An exposed β-strand edge beside greasy helices poses a double chemical problem: the strand's backbone needs hydrogen-bond partners, while the nonpolar side chains need a close-fitting cover against water. Here such a site belonged to an ABC transporter ATP-binding protein from Gammaproteobacteria, and its partner was a 73-residue minibinder.

The target sequence, possibly a single domain of the protein: MPSPFLEIIELADGTVALRRPDEEGKPLLTIEFSEEARDFLQGNYVEVAKAMISTGMQMAGQIMEEDPDLEFDEHRVLH

The starting binder: MSKEKRRYRLEMEREEDDGSVEYIVRFYAEDENGKSPTPLAIFRFPFEESFSPALVLRIARRFAFPLLAALAA

Computed backbone of the complex, before any changes:
Amino acid sequence: MPSPFLEIIELADGTVALRRPDEEGKPLLTIEFSEEARDFLQGNYVEVAKAMISTGMQMAGQIMEEDPDLEFDEHRVLH
Amino acid sequence: MSKEKRRYRLEMEREEDDGSVEYIVRFYAEDENGKSPTPLAIFRFPFEESFSPALVLRIARRFAFPLLAALAA
Repeated sequence: MPSPFLEIIELADGTVALRRPDEEGKPLLTIEFSEEARDFLQGNYVEVAKAMISTGMQMAGQIMEEDPDLEFDEHRVLH
Repeated sequence: MSKEKRRYRLEMEREEDDGSVEYIVRFYAEDENGKSPTPLAIFRFPFEESFSPALVLRIARRFAFPLLAALAA
């Protein structure tokens, strides 16, 4: 059963992952920063990654609202 | 570090596996000499196959906004 919510975690190598907390271990989304990027962002890179995920999820919801006929679009046959 | 001359480039790659789709977006710094040899960040996110590439790109650009803002500061 999929979890009703997602969690954001930081891996040992500094990769930030979005995953379900319910045991899968496989992330749904990962963001890897280079050492140069982490040094530039300093201690804020995790917060930046969280903002990236939040912004992307909010935008995805807005795009779905702007195109409310997704079920209707399935009849268009995208080929 | 001055951001006035720096550009940023996103490159998106689509991978399909068993009806699942994963998009890999690499964020590069770019200046007069070209894009950086390695990405500053790599975003991996799954999308359903029914999503158009244009929709995915719009979402991926939004993922980059906070990073762009932080680098501009």

Every structure and every effect on binding described here was computed, not measured.

At the start, the binder's third strand paired with the target's backbone at T30, E32 and S34, and its helix lay across the target's helix from V48 to I63. Each variant was made from, and compared with, the best design so far, called the baseline. Mutations always refer to the binder.

The first variant, F63M, replaced a helix phenylalanine that rested on target L29, M52, I53 and G56. Predicted affinity rose, and the mutation entered the baseline. Methionine kept all those partners except I53, so its flexible chain may have fitted the space more comfortably than a rigid ring.

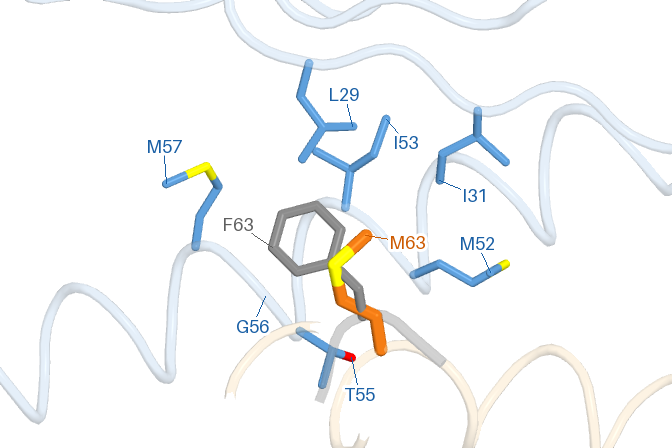
F63M, with the old side chain in gray, the new one in orange, and target residues including L29, M52, I53 and G56 in blue. Here and below, any dashes link polar atoms that lie close in one sampled model; the text goes by what most predictions agree on, which may be fewer bonds.

R44T altered a third-strand residue whose backbone paired with target T30. The modelled interaction was about as strong as before, and the baseline stood. Threonine preserved the pairing and added a hydrogen bond to T30, which perhaps only replaced one to water.

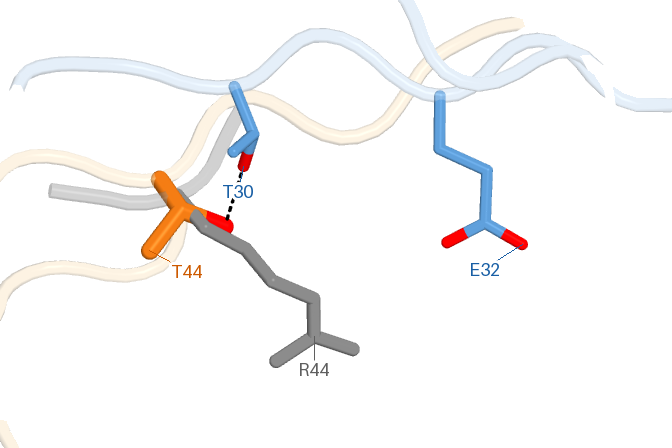
R44T beside target T30 and E32.

On the same strand, L40S removed a leucine that leaned on target A37 and paired with the backbone of target S34. Predicted affinity hardly moved, so leucine stayed. Serine held the backbone bond but lost A37, suggesting that this side-chain contact contributed little.

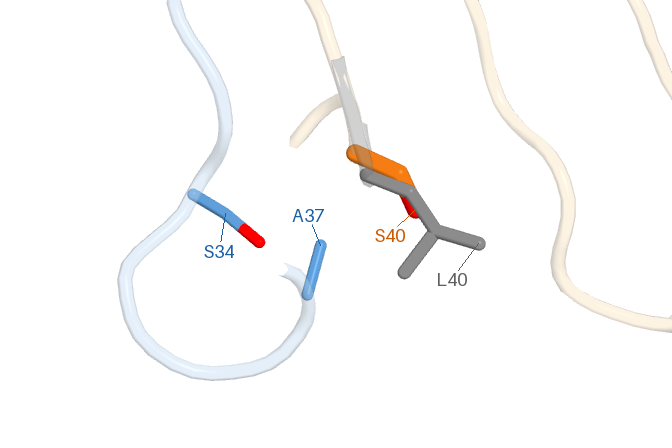
L40S with target S34 and A37.

M63L exchanged the methionine lying against target L29, M52 and G56. This variant came out behind in the prediction and was dropped. Leucine reached L29 and M52 but not G56. Of the three side chains tried here, slender, unbranched methionine probably adapted best to the space.

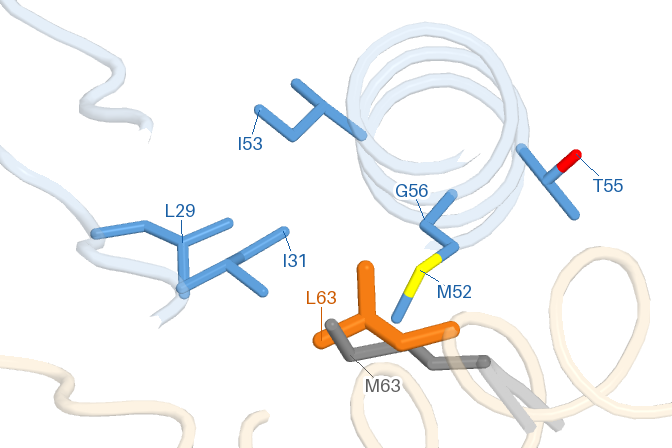
M63L among target residues including L29, M52 and G56.

F43V/I59K/L67Q changed three nonpolar residues: F43 touched target I31 and M52, I59 touched target G56 and A60, and L67 touched target F33, V48 and M52. Predicted affinity fell sharply, and the variant was discarded. No reliable binding pose emerged. Shrinking one side chain and putting charged or polar groups in place of the others plausibly spoiled the hydrophobic core of the interface, though the blame could not be divided.

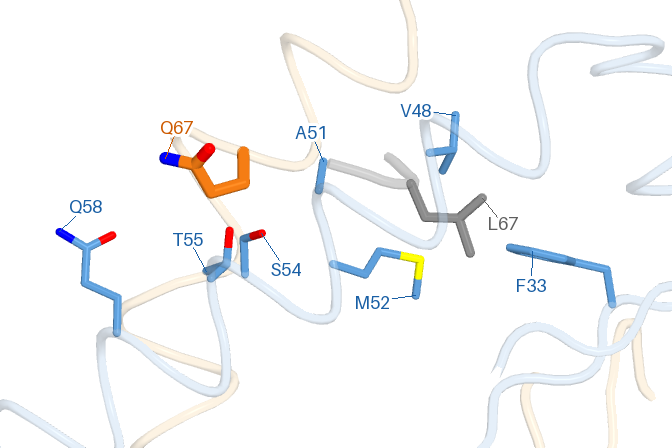
L67Q, with the variant laid onto the earlier design's pose, near target F33, V48 and M52.

F47I/R58V/L67Q combined the same mutation at 67 with changes to F47, a loop residue without a steady target partner, and R58, which lay against target M59. The set was predicted to diminish binding and was not kept. Again the binder could not be placed with confidence. The shared L67Q made a polar amide on a greasy patch a natural suspect, but it was never tested alone.

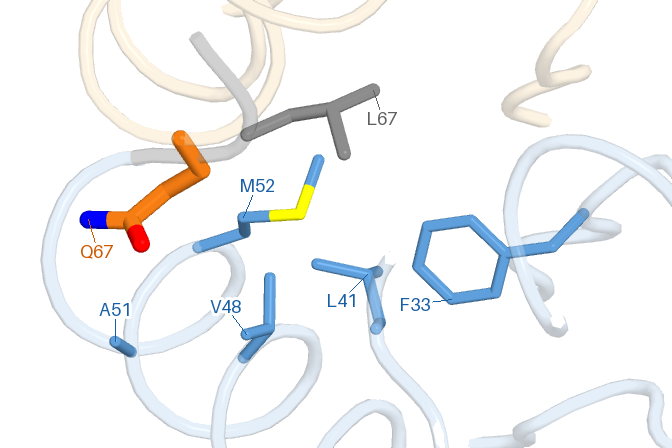
L67Q with target F33, L41, V48, A51 and M52.

In P66G/L67I, the outgoing proline had contacted target A51 and M52, and the leucine target F33, V48 and M52. The modelled interaction got weaker, leaving the baseline in place. Glycine only grazed M52, and isoleucine missed V48. Thinner packing at either position could have been responsible.

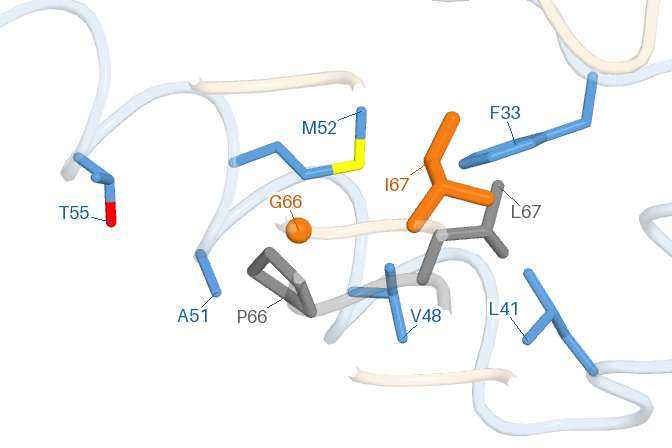
P66G and L67I facing target residues including F33, V48, A51 and M52.

S20D changed a second-strand serine that just brushed target K26. The prediction was essentially level, and serine was retained. Aspartate formed a salt bridge with K26, but such pairs often repay little more than the cost of stripping water from their charges.

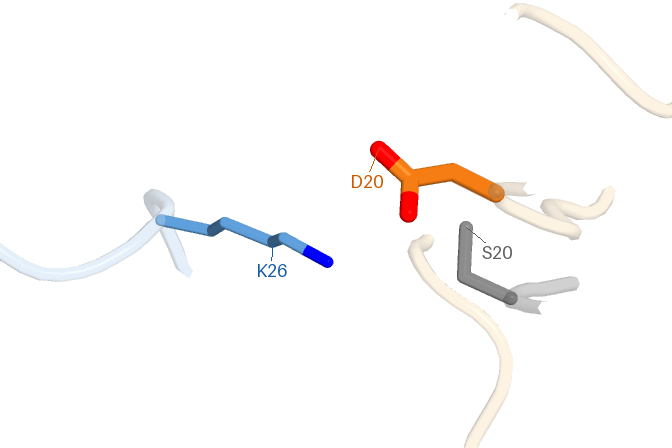
S20D near target K26, with the old binder laid onto the new pose.

R44N returned to the arginine paired with the backbone of target T30. Predicted affinity held steady, and the mutation was left out. Like threonine, asparagine kept the pairing and added a hydrogen bond to T30, so this position seemed to work mainly through its backbone.

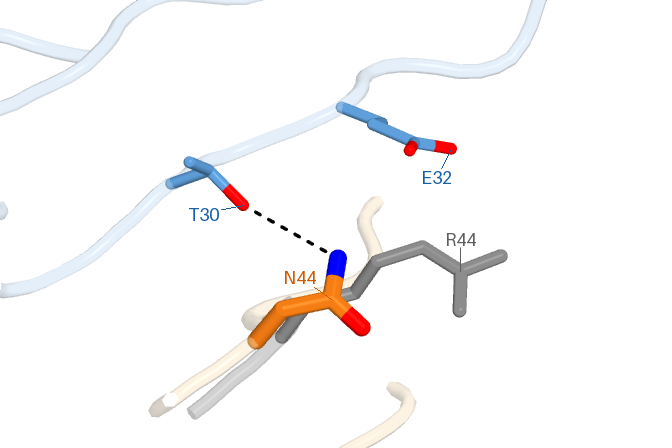
R44N alongside target T30 and E32.

A41V/I42H/F47V involved an alanine touching target F33, an isoleucine paired with the backbone of target E32, and the unengaged loop phenylalanine. The variant roughly tied with the baseline in the prediction and was not adopted. V41 still met F33, H42 added packing and a hydrogen bond to E32, and V47 stayed free, while binder L67 lost target F33. Gains and losses may have cancelled.

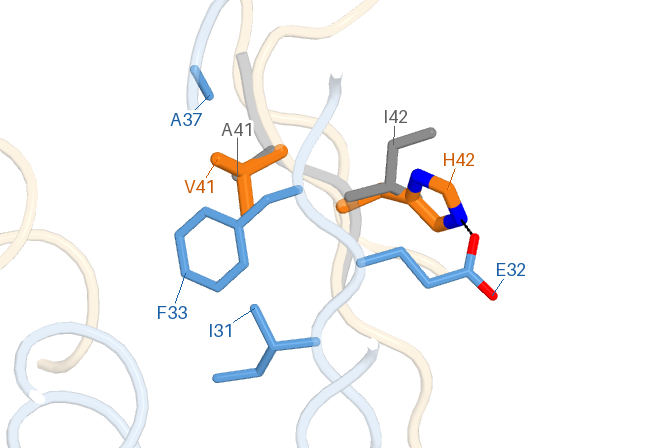
A41V and I42H opposite target I31, E32, F33 and A37.

E49R reversed the charge of a loop residue that had no lasting contact with the target. It was predicted to stabilize the complex and joined the baseline. Arginine found no steady partner either, so direct contacts did not explain the gain. Longer-range attraction to the acidic target was one possibility.

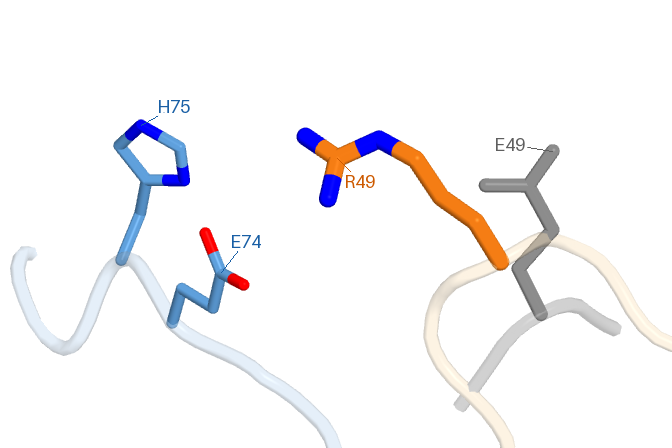
E49R with target E74 and H75.

L67F/A73L enlarged both the leucine on target F33, V48 and M52 and the binder's last residue, which had no regular target contact. The pair came out ahead in the prediction, and both were carried forward. F67 touched F33 and M52, while L73 remained unengaged. An aromatic ring filling the nonpolar patch was a plausible cause, although neither mutation was isolated.

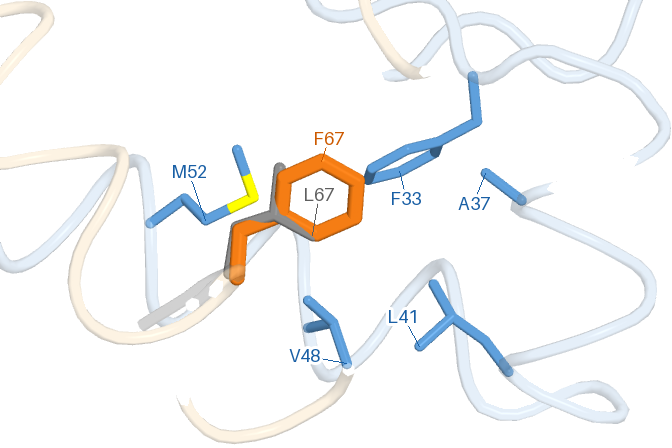
L67F amid target F33, A37, L41, V48 and M52.

Next, S2P/F43L/P66V changed a serine with no steady target partner, the phenylalanine on target I31 and M52, and the proline now on target A51, M52 and T55. Predicted affinity fell, and the baseline was unchanged. P2 stayed free and V66 kept the proline's partners, but L43 lost M52 and binder M63 lost target L29. The central packing may have loosened.

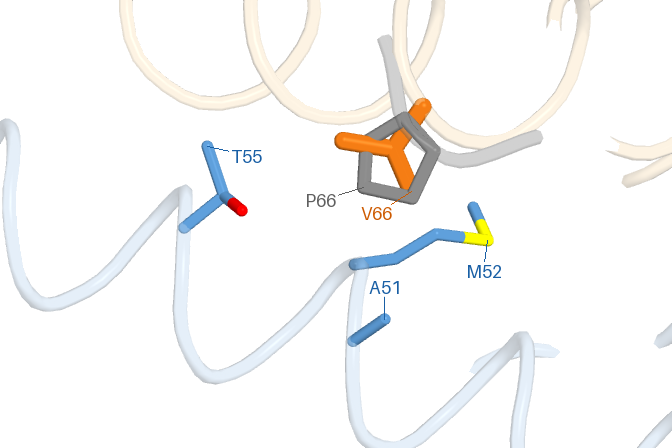
P66V against target A51, M52 and T55.

S50P placed proline at a loop position that made no persistent contact with the target. The modelled interaction got much weaker, and the mutation was rejected. Proline made no steady contact either, leaving the loss unexplained by contacts. Its ring restricts the backbone and removes an amide hydrogen, which could have distorted the loop.

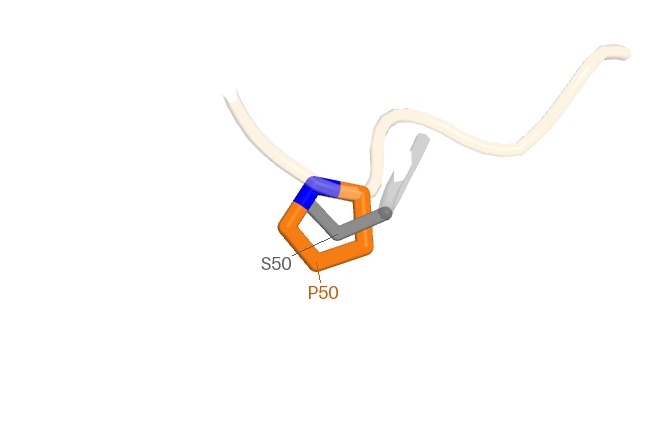
S50P, with the old binder laid onto the new pose and no target residue close enough to draw.

M1P/F43L paired a change at the binder's unengaged first residue with another replacement of the ring on target I31 and M52. It was predicted to destabilize the complex and was set aside. P1 gained no partner, and this time L43 retained both. The two variants containing F43L hinted that the larger ring filled this spot better, though each also carried other mutations.

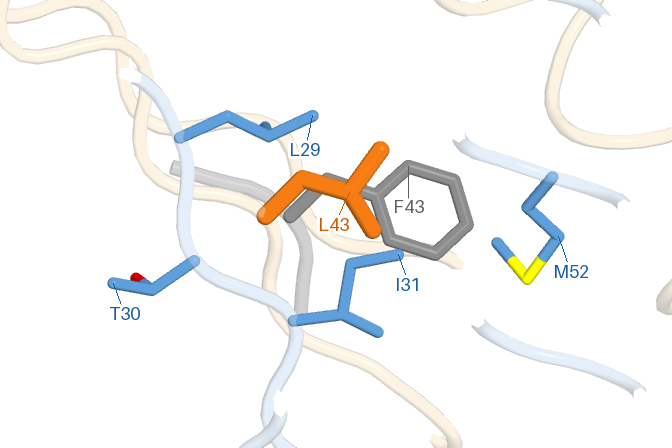
F43L beside target L29, T30, I31 and M52.

S2P/P46R/L55A replaced the free serine, a loop proline resting on target K26 and L28, and a helix leucine on target I63. The combination was predicted to boost binding and became the baseline. The pose shifted: R46 formed a backbone-to-backbone hydrogen bond with L28, A55 still touched I63, and P2 had no steady partner. Binder F47 also reached target M57, and binder E48 formed a salt bridge with target R20. Unlike proline, arginine has a backbone NH to donate, so extended strand pairing was an attractive explanation, though no variant separated it from the other changes.

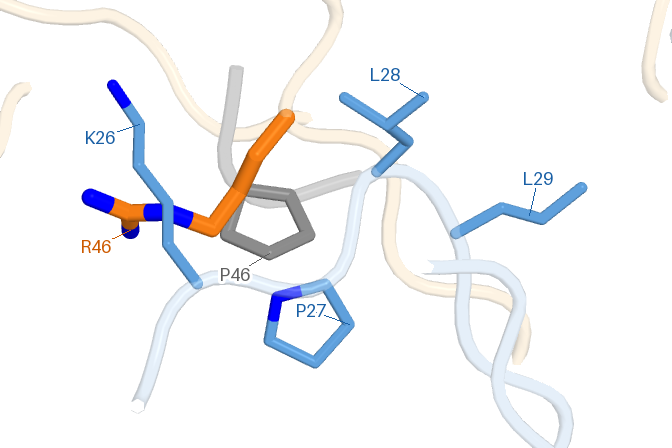
P46R next to target K26, P27, L28 and L29.

I59L swapped isomers at a helix position contacting target G56, M59, A60 and I63. The variant came out behind in the prediction, so isoleucine remained. Leucine touched the same residues, but binder E48 lost target L28 and binder F51 lost target L70, while other contacts formed. Moving the side-chain branch may have changed how the helix sat.

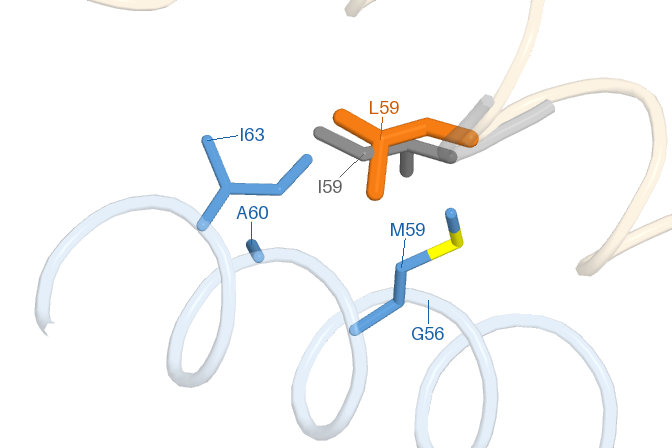
I59L facing target G56, M59, A60 and I63.

D17R/L68M altered a first-strand aspartate and a helix leucine, neither in regular contact with the target. Predicted affinity was about the same, and neither mutation was kept. The new residues were equally unengaged, suggesting that added positive charge did not help just anywhere.

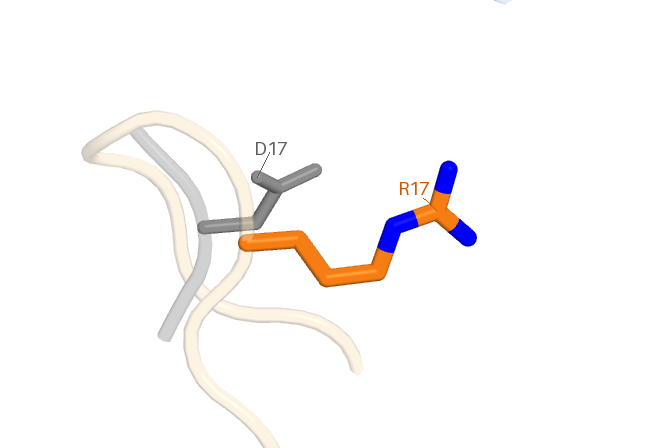
D17R, with no target residue near enough to be drawn.

A41V, this time alone, enlarged the strand alanine touching target F33. The modelled interaction got weaker, and alanine was retained. Valine still met F33, while binder L40 lost target E36 and some packing appeared elsewhere. The extra bulk may have nudged the strand. The earlier neutral variant containing A41V had other mutations and a different baseline, so the cost could depend on context.

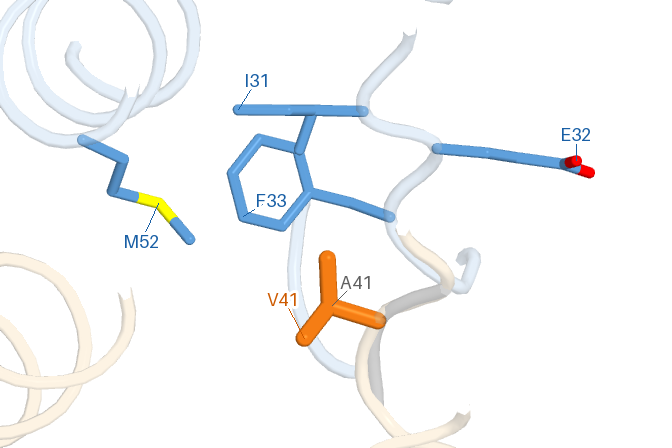
A41V with target I31, E32, F33 and M52.

The best design carried S2P/P46R/E49R/L55A/F63M/L67F/A73L. It came out far ahead of the start in the prediction, with a confidently modelled interface.

Its sequence: MPKEKRRYRLEMEREEDDGSVEYIVRFYAEDENGKSPTPLAIFRFRFERSFSPAAVLRIARRMAFPFLAALAL

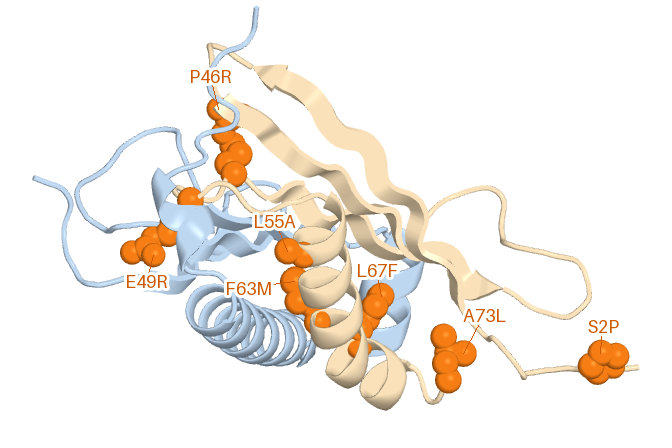
The whole final complex, with the target in pale blue, the binder in pale orange and the side chains that differ from the start as orange spheres.

Against this target, the predictions favored a binder whose backbone at positions 40, 42, 44 and 46 paired with target S34, E32, T30 and L28, with arginine in place of proline at 46. Alongside that strand they favored closely fitted nonpolar side chains: small alanine at 41 on target F33, phenylalanine at 43 and 67 and flexible methionine at 63 around target M52, isoleucine at 59 on the target's helix, and the retained proline at 66. The preferences at 43, 46, 66 and 67 rested only on combined mutations. In the loop, arginine was preferred to glutamate at 49, and in the final model it formed a salt bridge with target E71, while binder F51 covered target A60, I63, M64 and L70.

The predictions argued against proline at 50, and against variants that put polar or smaller residues into the hydrophobic core, where even the conservative M63L and I59L lowered computed affinity. Extra hydrogen bonds along the strand and a peripheral salt bridge to target K26 brought no clear predicted gain.